# Editing a minibinder against the head-tail connector protein of Andreprevotia chitinilytica

Target: MLECLTPASEALLTLAEARLQCRIDDDDKVQDTLLQILIAAALTQAEAITDRPLLPQTWGYSAEAFPAGDIRLKPDVTAVASVRYTDAAGNAQILPSTAYRIVERRFLRPTTGWPDGTQAAVEFDCGCFTAATLSPALKAWAQVFVATLFANREAINPGVLTELPRTYVDGLLDYLRLGEVG

Starting binder: SDEKIKKYKELIKENGGEEHLDIFEEVIKELEKKEDIIEAVKKFLYKIAESGLDKKLFIFQSLISADIVEEFQQ

Backbone model:
């Protein structure tokens, strides 16, 4: 099982960028909480569309036992914080970092095989960009996404939501899905 | 408020999201703790995305969450 432990603290847009896109004055902070949620929703949707963690975040893998071979994690792994398990005597153990390595930025491979044990747990960091390295296409997509939802924010009514331009929004990310941005 | 939460549960049901009401109720419980509200919403959004909720319902629930968060920050 994979679970998000710490969501990204970086964002596809700053609050200032979101205010500008939504035509909100820089000194008008009344909508900041709404904008933060819309920016977070933009990231989550972009990650669902591209199938990649786009900004630095921390995830946990857990299983009742280690698999026979490599552990499949999220793509774009940047670090492994820990590998833990319960040994046969019932004691909590932490593997040294020399006992494993990341392969293809996604698979956790044991050096000499996984130990016998239960409650295997891996904590790891992932993310293919930082806020400073975001592609222009991804930022443009996020600007459209946030501005569109903001413009329709008072229409929390199913009938109005059918007016959102689905094809336009999804198409902006197609290049990212194909891995054409390197 | 309880009335706004009840209204939003009905809207979720009416829009084919009835099977995801458990996730919505989880986020309400996390917001009631009044800890890191933005982080709680971010984790909730991941749960919605992982549940296979279609894009329209994801957007709809995101807007509902924003409205409720503003109320809890009062």
């Amino acid at each position: 099982m994979l679970e998000c432990l710490t969501p990204a603290s970086e964002a596809l847009l700053t609050l200032a960028e979101a205010r500008l896109q939504c035509r909100i004055d820089d000194d008008d902070k009344v909508q900041d909480t709404l904008l933060q949620i819309l920016i977070a929703a933009a990231l989550t949707q972009a990650e669902a569309i591209t199938d990649r963690p786009l900004l630095p975040q921390t995830w946990g893998y857990s299983a009742e036992a280690f698999p026979a071979g490599d552990i499949r994690l999220k793509p774009d792994v940047t670090a492994v914080a820990s590998v833990r398990y319960t040994d046969a005597a019932g004691n909590a153990q932490i593997l040294p970092s020399t006992a494993y390595r990341i392969v293809e930025r996604r698979f956790l491979r044991p050096t000499t095989g996984w130990p016998d044990g239960t409650q295997a747990a891996v904590e790891f960091d992932c993310g293919c960009f930082t806020a400073a390295t975001l592609s222009p296409a991804l930022k443009a997509w996020a600007q459209v996404f946030v501005a569109t939802l903001f413009a329709n924010r008072e229409a929390i009514n199913p009938g109005v939501l059918t007016e959102l331009p689905r094809t336009y929004v999804d198409g902006l990310l197609d290049y990212l899905r194909l891995g054409e941005v390197g | 408020s309880d009335e706004k939460i009840k209204k939003y549960k009905e809207l979720i049901k009416e829009n084919g999201g009835e099977e995801h009401l458990d996730i919505f109720e989880e986020v309400i419980k996390e917001l009631e703790k009044k800890e890191d509200i933005i982080e709680a919403v971010k984790k909730f959004l991941y749960k919605i995305a992982e549940s296979g909720l279609d894009k329209k319902l994801f957007i709809f629930q995101s807007l509902i969450s924003a409205d409720i968060v503003e109320e809890f920050q009062q």

All structures and outcomes here come from prediction, and none from an assay.

## Helix 4 and its neighbours

Trial 1 applies N15E/I59H to the starting binder, the first template. Binder Asn15, in helix 1, rests on target Pro158, and Ile59, in helix 4, on target Phe145, Leu149 and Leu164. Predicted affinity improves, and the variant becomes the template. His59 keeps the same partners, while Glu15 moves to target Leu161. Binder Leu11 and Leu63 gain target Pro158 and Ile156 respectively. Closer seating against this loop may explain the gain, though neither edit can be credited alone.

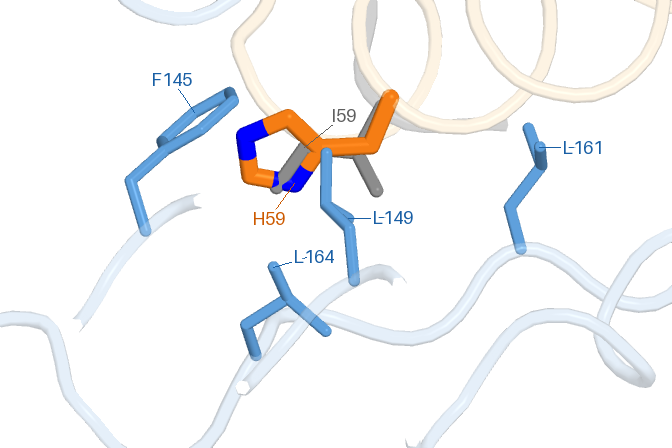
I59H among target Phe145, Leu149, Leu161 and Leu164, with the old side chain gray, the new one orange and target residues blue. Here and below, any dashes link polar atoms that lie close in one sampled model; some don't hold up in repeat predictions, and the text doesn't count them.

Trial 2 is K55R/F58L, both in helix 4. Lys55 forms a salt bridge with target Asp170, and Phe58 covers target Ala41, Thr44 and Gln45. The variant should bind less tightly than the template, which stays. Arg55 preserves the bridge and adds target Ile49, but Leu58 retains only Gln45. Losing the broad aromatic ring is the likelier cost.

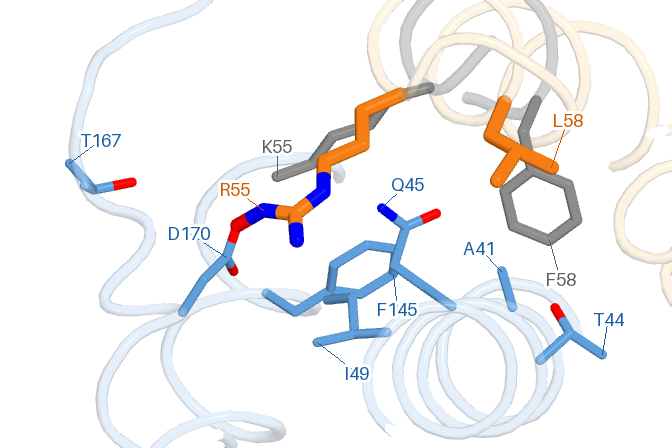
K55R/F58L near target Ala41, Thr44, Gln45, Ile49 and Asp170.

Trial 3 is I38T/L63M. Ile38, in helix 3, grazes target Gln36 and Ile37, while Leu63, in helix 4, lies against target Arg153 and Ile156. The variant loses much of its predicted affinity and is dropped. No reliable pose emerges, so contacts cannot explain the result. Flexible methionine may fit less well than branched leucine, or polar threonine may unsettle helix 3.

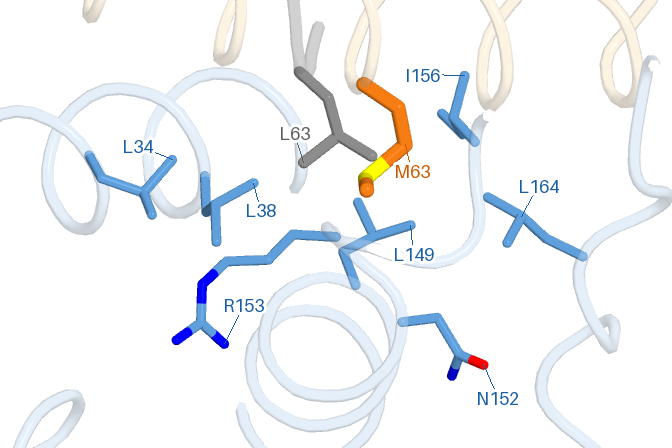
L63M near target Leu149, Asn152, Arg153 and Ile156.

## Tyr46 and its surroundings

Trial 4 is L11W/Y46N. Leu11, in helix 1, touches target Pro158. Tyr46, in helix 3, sits against target Cys4, Thr44, Glu47 and Trp59 and hydrogen-bonds to Glu47 and Gln57. Predicted affinity is compromised, and the template stands. Trp11 still meets Pro158, but Asn46 offers only a hydrogen bond to Thr44. Binder Glu39 also leaves target Pro7, and binder Lys43 loses its bond to the target Leu5 backbone. Asparagine is probably too short to replace a ring that both packs and presents a distant hydroxyl.

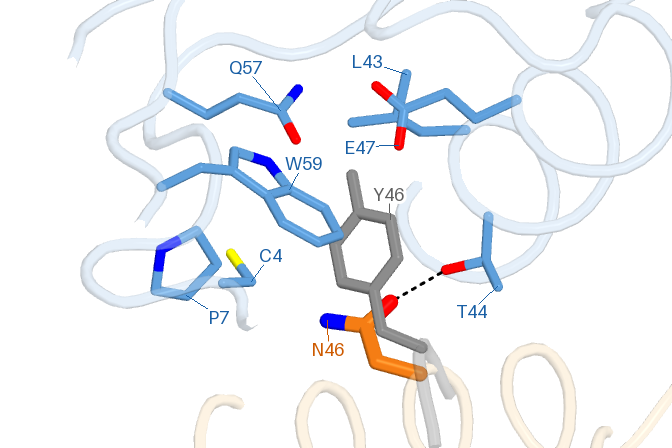
Y46N among target Cys4, Thr44, Glu47, Gln57 and Trp59.

Trial 5 is L45S/Y46D. It replaces the same tyrosine along with Leu45, which covers target Ala40, Ala41 and Thr44. The variant should bind far less tightly than the template and is set aside. Its placement is too uncertain to read contacts from. Plausibly, the small polar residues strip away nonpolar surface, and Asp46 brings a negative charge toward target Glu47.

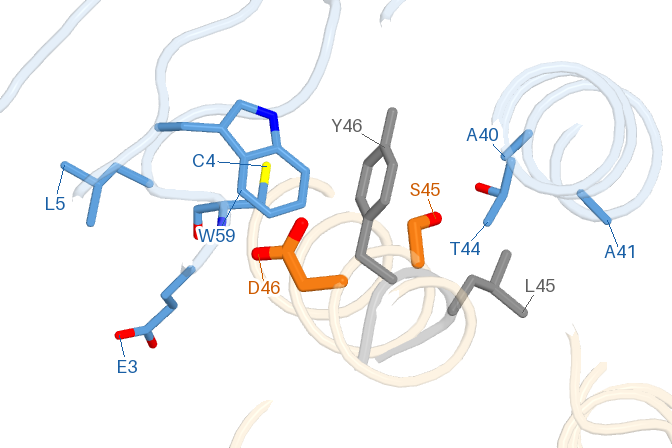
L45S/Y46D, laid onto the template's pose, near target Cys4, Ala40, Ala41, Thr44 and Trp59.

## Along helices 3 and 4

Trial 6 is L63N/E70Y, both in helix 4. Leu63 contacts target Arg153 and Ile156, and Glu70 touches target Thr33. The variant loses predicted affinity heavily and is rejected. Asn63 keeps only Ile156, and Tyr70 finds no stable partner. The binder shifts, giving up contacts with target Pro7 and Leu161 and picking up others at Glu3 and Cys4. This suggests that leucine's nonpolar shape helps hold the pose, although Tyr70 may contribute to the movement.

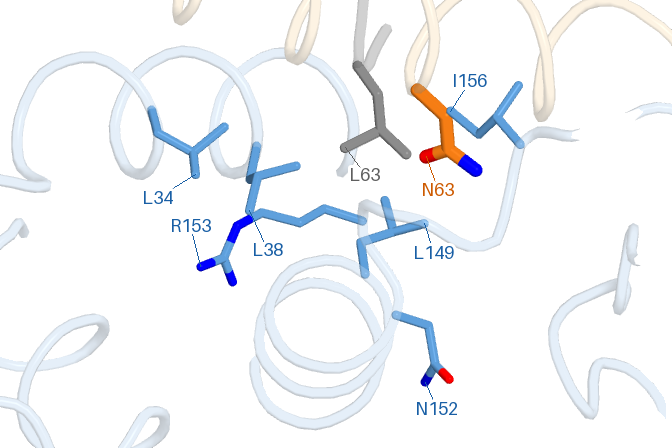
L63N near target Leu149, Asn152, Arg153 and Ile156.

Trial 7 is K43R/F58T. Lys43, in helix 3, lies along target Leu5 and Pro7 and hydrogen-bonds to the Leu5 backbone. Phe58 spans target Ala41, Thr44 and Gln45. Predicted affinity falls, leaving the template unchanged. Arg43 keeps the bond and Pro7 but no longer packs against Leu5, while Thr58 only brushes Gln45. As with Leu58, a smaller side chain seems to leave this target helix poorly covered.

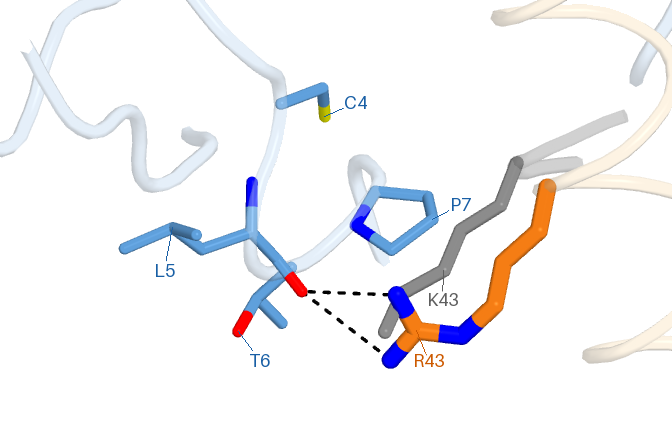
K43R beside target Cys4, Leu5, Thr6 and Pro7.

Trial 8 is E15T/L63E. Glu15 rests on target Leu161, and Leu63 on target Arg153 and Ile156. The variant should bind much more weakly than the template and is discarded. No dependable pose is found, so there is no evidence that Glu63 pairs with Arg153. Every replacement of Leu63 has accompanied a large loss, which implicates that position despite the differing partner edits.

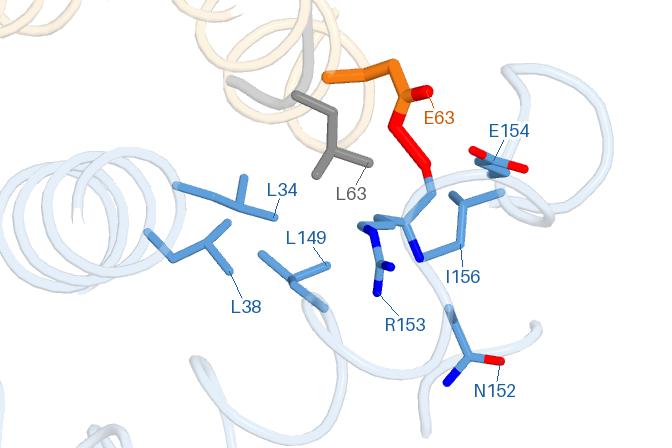
L63E near target Leu149, Arg153, Glu154 and Ile156.

Trial 9 is A66L/E70K, in helix 4. Ala66 sits against target Leu34 and Ile37, and Glu70 against target Thr33. The variant loses predicted affinity and is not kept. The pose moves: Leu66 meets target Leu34, Arg153 and Ile156, and Lys70 hydrogen-bonds to the Arg153 backbone, while contacts with target Pro7 and Leu161 are lost. Leucine may be too bulky for alanine's place, so that the new contacts come at the expense of the overall fit.

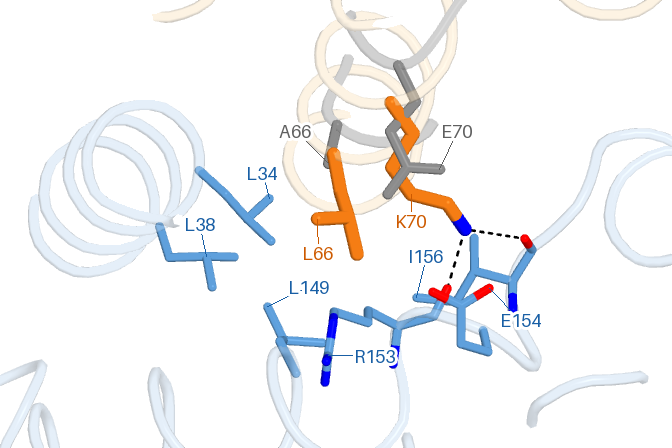
A66L/E70K near target Leu34, Leu38, Arg153 and Ile156, with the old binder laid onto the new pose.

Trial 10 is L11F/L45D. Leu11 touches target Pro158, and Leu45 covers target Ala40, Ala41 and Thr44. Predicted affinity declines, so the template remains. Phe11 moves to target Leu161, and Asp45 retains only Thr44. Binder Phe58 also loses target Ala41, and binder His59 loses target Leu149. Like serine earlier, aspartate probably makes a poor partner for the methyl groups of these alanines.

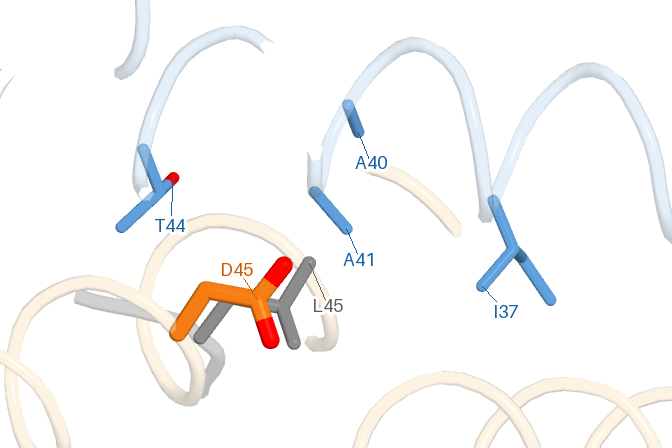
L45D facing target Ile37, Ala40, Ala41 and Thr44.

Trial 11 is F60M/S62V, in helix 4. Phe60 contacts target Ile156 and Leu161, while Ser62 scarcely reaches target Ile37 and Ala41. The variant should bind more tightly than the template and replaces it. Val62 now packs against Ala41. Met60 keeps only Leu161, but binder Ile64 picks up Ile156. Binder Glu15 comes off Leu161, and binder Leu45 off target Ala40. Valine may fill a nonpolar gap that serine left open, though its effect cannot be separated from methionine's.

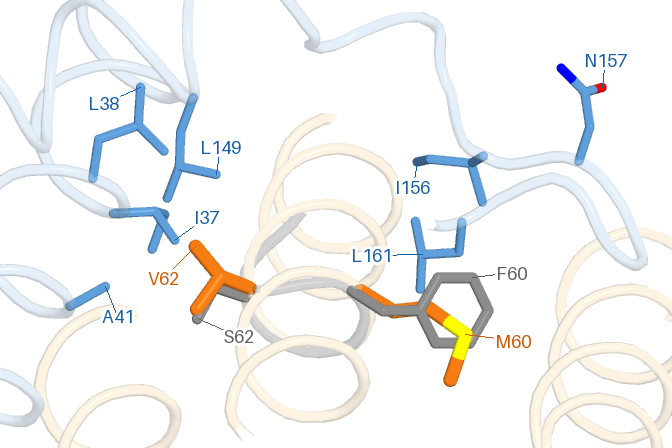
F60M/S62V near target Ile37, Ala41, Ile156 and Leu161.

## The rim of the interface

Trial 12 is S65G/Q73E, in helix 4. Ser65 has only a glancing contact with target Ile37, and Gln73 both touches and hydrogen-bonds to target Thr33. The variant loses predicted affinity and is dropped. Gly65 and Glu73 keep those same contacts, and changes elsewhere are mixed, so the contacts offer little explanation. Glycine may weaken the helix, or the added charge may be unwelcome.

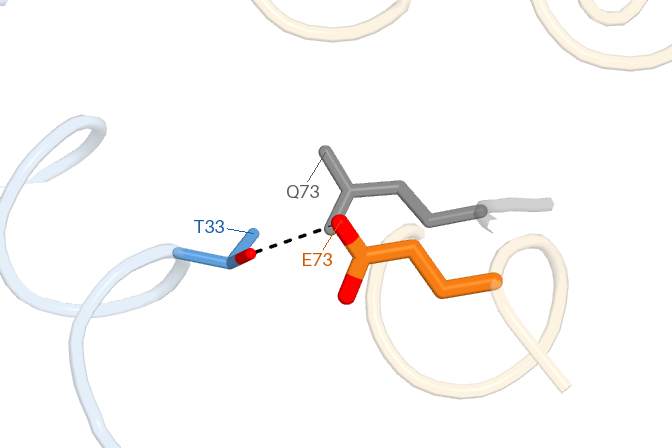
Q73E beside target Thr33.

Trial 13 is E15L/V41L. In the current template, Glu15 hydrogen-bonds to the backbone of target Gly159, and Val41, in helix 3, meets target Ile37. Predicted affinity drops sharply, and the template holds. Leu15 lies on target Pro158, Leu41 still meets Ile37, and binder Met60 gains target Ile156 and Asn157. Leucine cannot make glutamate's hydrogen bond, and the larger residue at 41 may crowd the fit, but the contacts do not readily account for so large a loss.

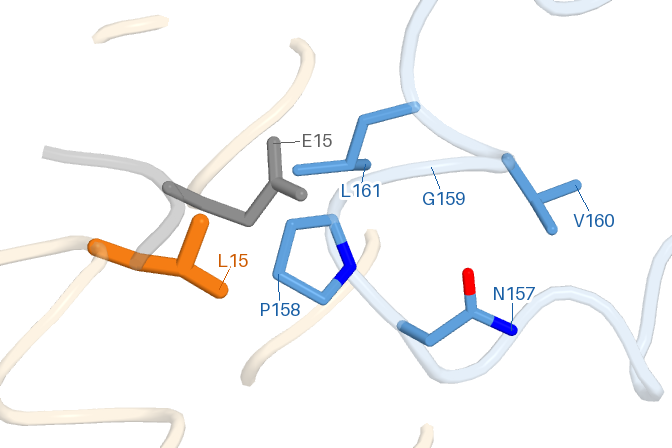
E15L beside target Asn157, Pro158, Gly159 and Leu161.

Trial 14 is E50Q/E70L. Glu50, in helix 3, rests on target Trp59, and Glu70 on target Thr33. The variant should bind more tightly than the template and is carried forward. Gln50 keeps Trp59 and adds a hydrogen bond to the backbone of target Leu2. Leu70 only skims target Thr33 and Leu34, and binder Lys55 gains target Ile49. The new bond is a plausible cause, since an amide can donate where a carboxylate cannot. Shedding negative charge near an acidic target may also help.

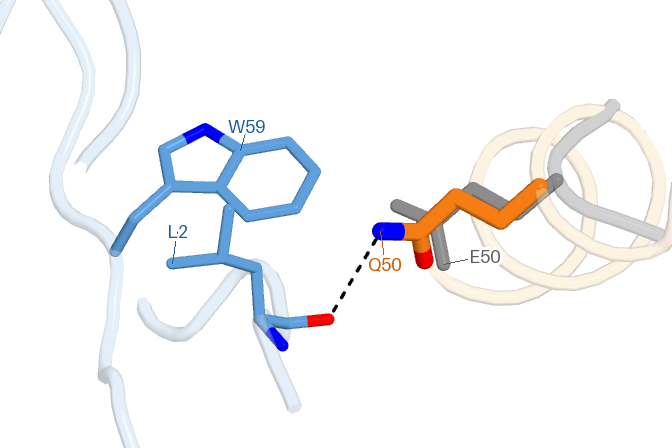
E50Q beside target Leu2 and Trp59.

Trial 15 is K43L/Q73E. Lys43 hydrogen-bonds to the target Leu5 backbone and touches target Pro7, while Gln73 engages target Thr33. The variant loses predicted affinity and is not adopted. Leu43 contacts target Cys4 and Pro7 but cannot make the backbone bond, and Glu73 keeps its hold on Thr33. Binder Lys55 loses target Ile49, and binder Met60 loses target Leu161. The missing bond is a likely cost, though Q73E, which also accompanied the loss in trial 12, may share responsibility.

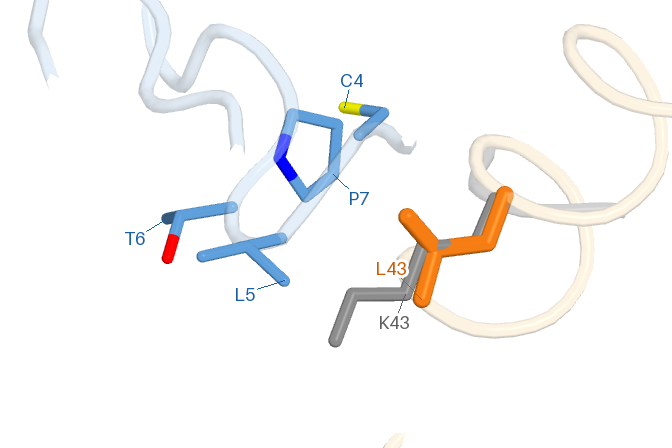
K43L beside target Cys4, Leu5, Thr6 and Pro7.

## What the predictions favor

The best design comes from trial 14 and carries N15E/E50Q/I59H/F60M/S62V/E70L. It has a confidently modelled interface and is predicted to bind far better than the starting binder.

Final binder: SDEKIKKYKELIKEEGGEEHLDIFEEVIKELEKKEDIIEAVKKFLYKIAQSGLDKKLFHMQVLISADIVLEFQQ

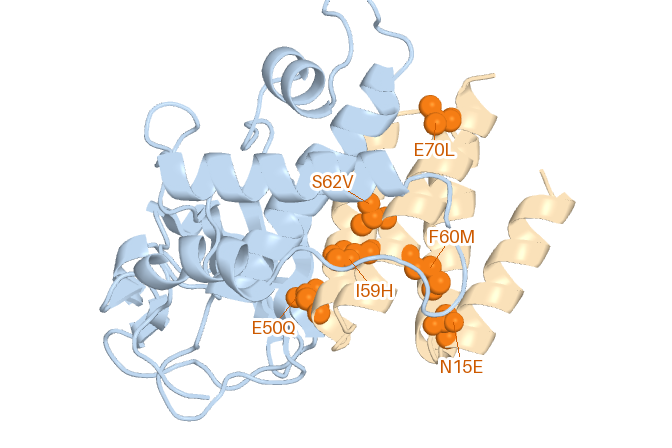
The whole final complex, with the target pale blue, the binder pale orange and side chains that differ from the start shown as orange spheres.

Because edits always came in pairs, preferences at single positions are inferences. The predictions favor nonpolar cover for the target helix running from Ile37 to Gln45, supplied by binder Val41, Leu45, Phe58, Val62 and a small Ala66. Binder position 58 appears to need a broad ring, and position 63 a leucine against target Arg153 and Ile156. Binder His59 is accommodated against target Phe145 and Leu149, while binder Tyr8, Leu11, Met60 and Ile64 line the target loop from Ile156 to Leu161.

Polar groups are favored where they have specific partners. Binder Tyr46 combines ring packing with hydrogen bonds to target Glu47 and Gln57. Binder Lys42, Lys43 and Gln50 bond to the target backbone at Ala8, Leu5 and Leu2 respectively. Binder Lys55 pairs with target Asp170, and a neutral Gln73 meets target Thr33.

The predictions argue against small polar or acidic residues at binder positions 45, 46 and 63, even methionine at 63, a smaller residue at 58 and extra bulk at 66. More tentatively, they disfavor aromatics at 11, threonine or leucine at 15, glutamate at 73, and trading hydrogen bonds to the target backbone for nonpolar contact.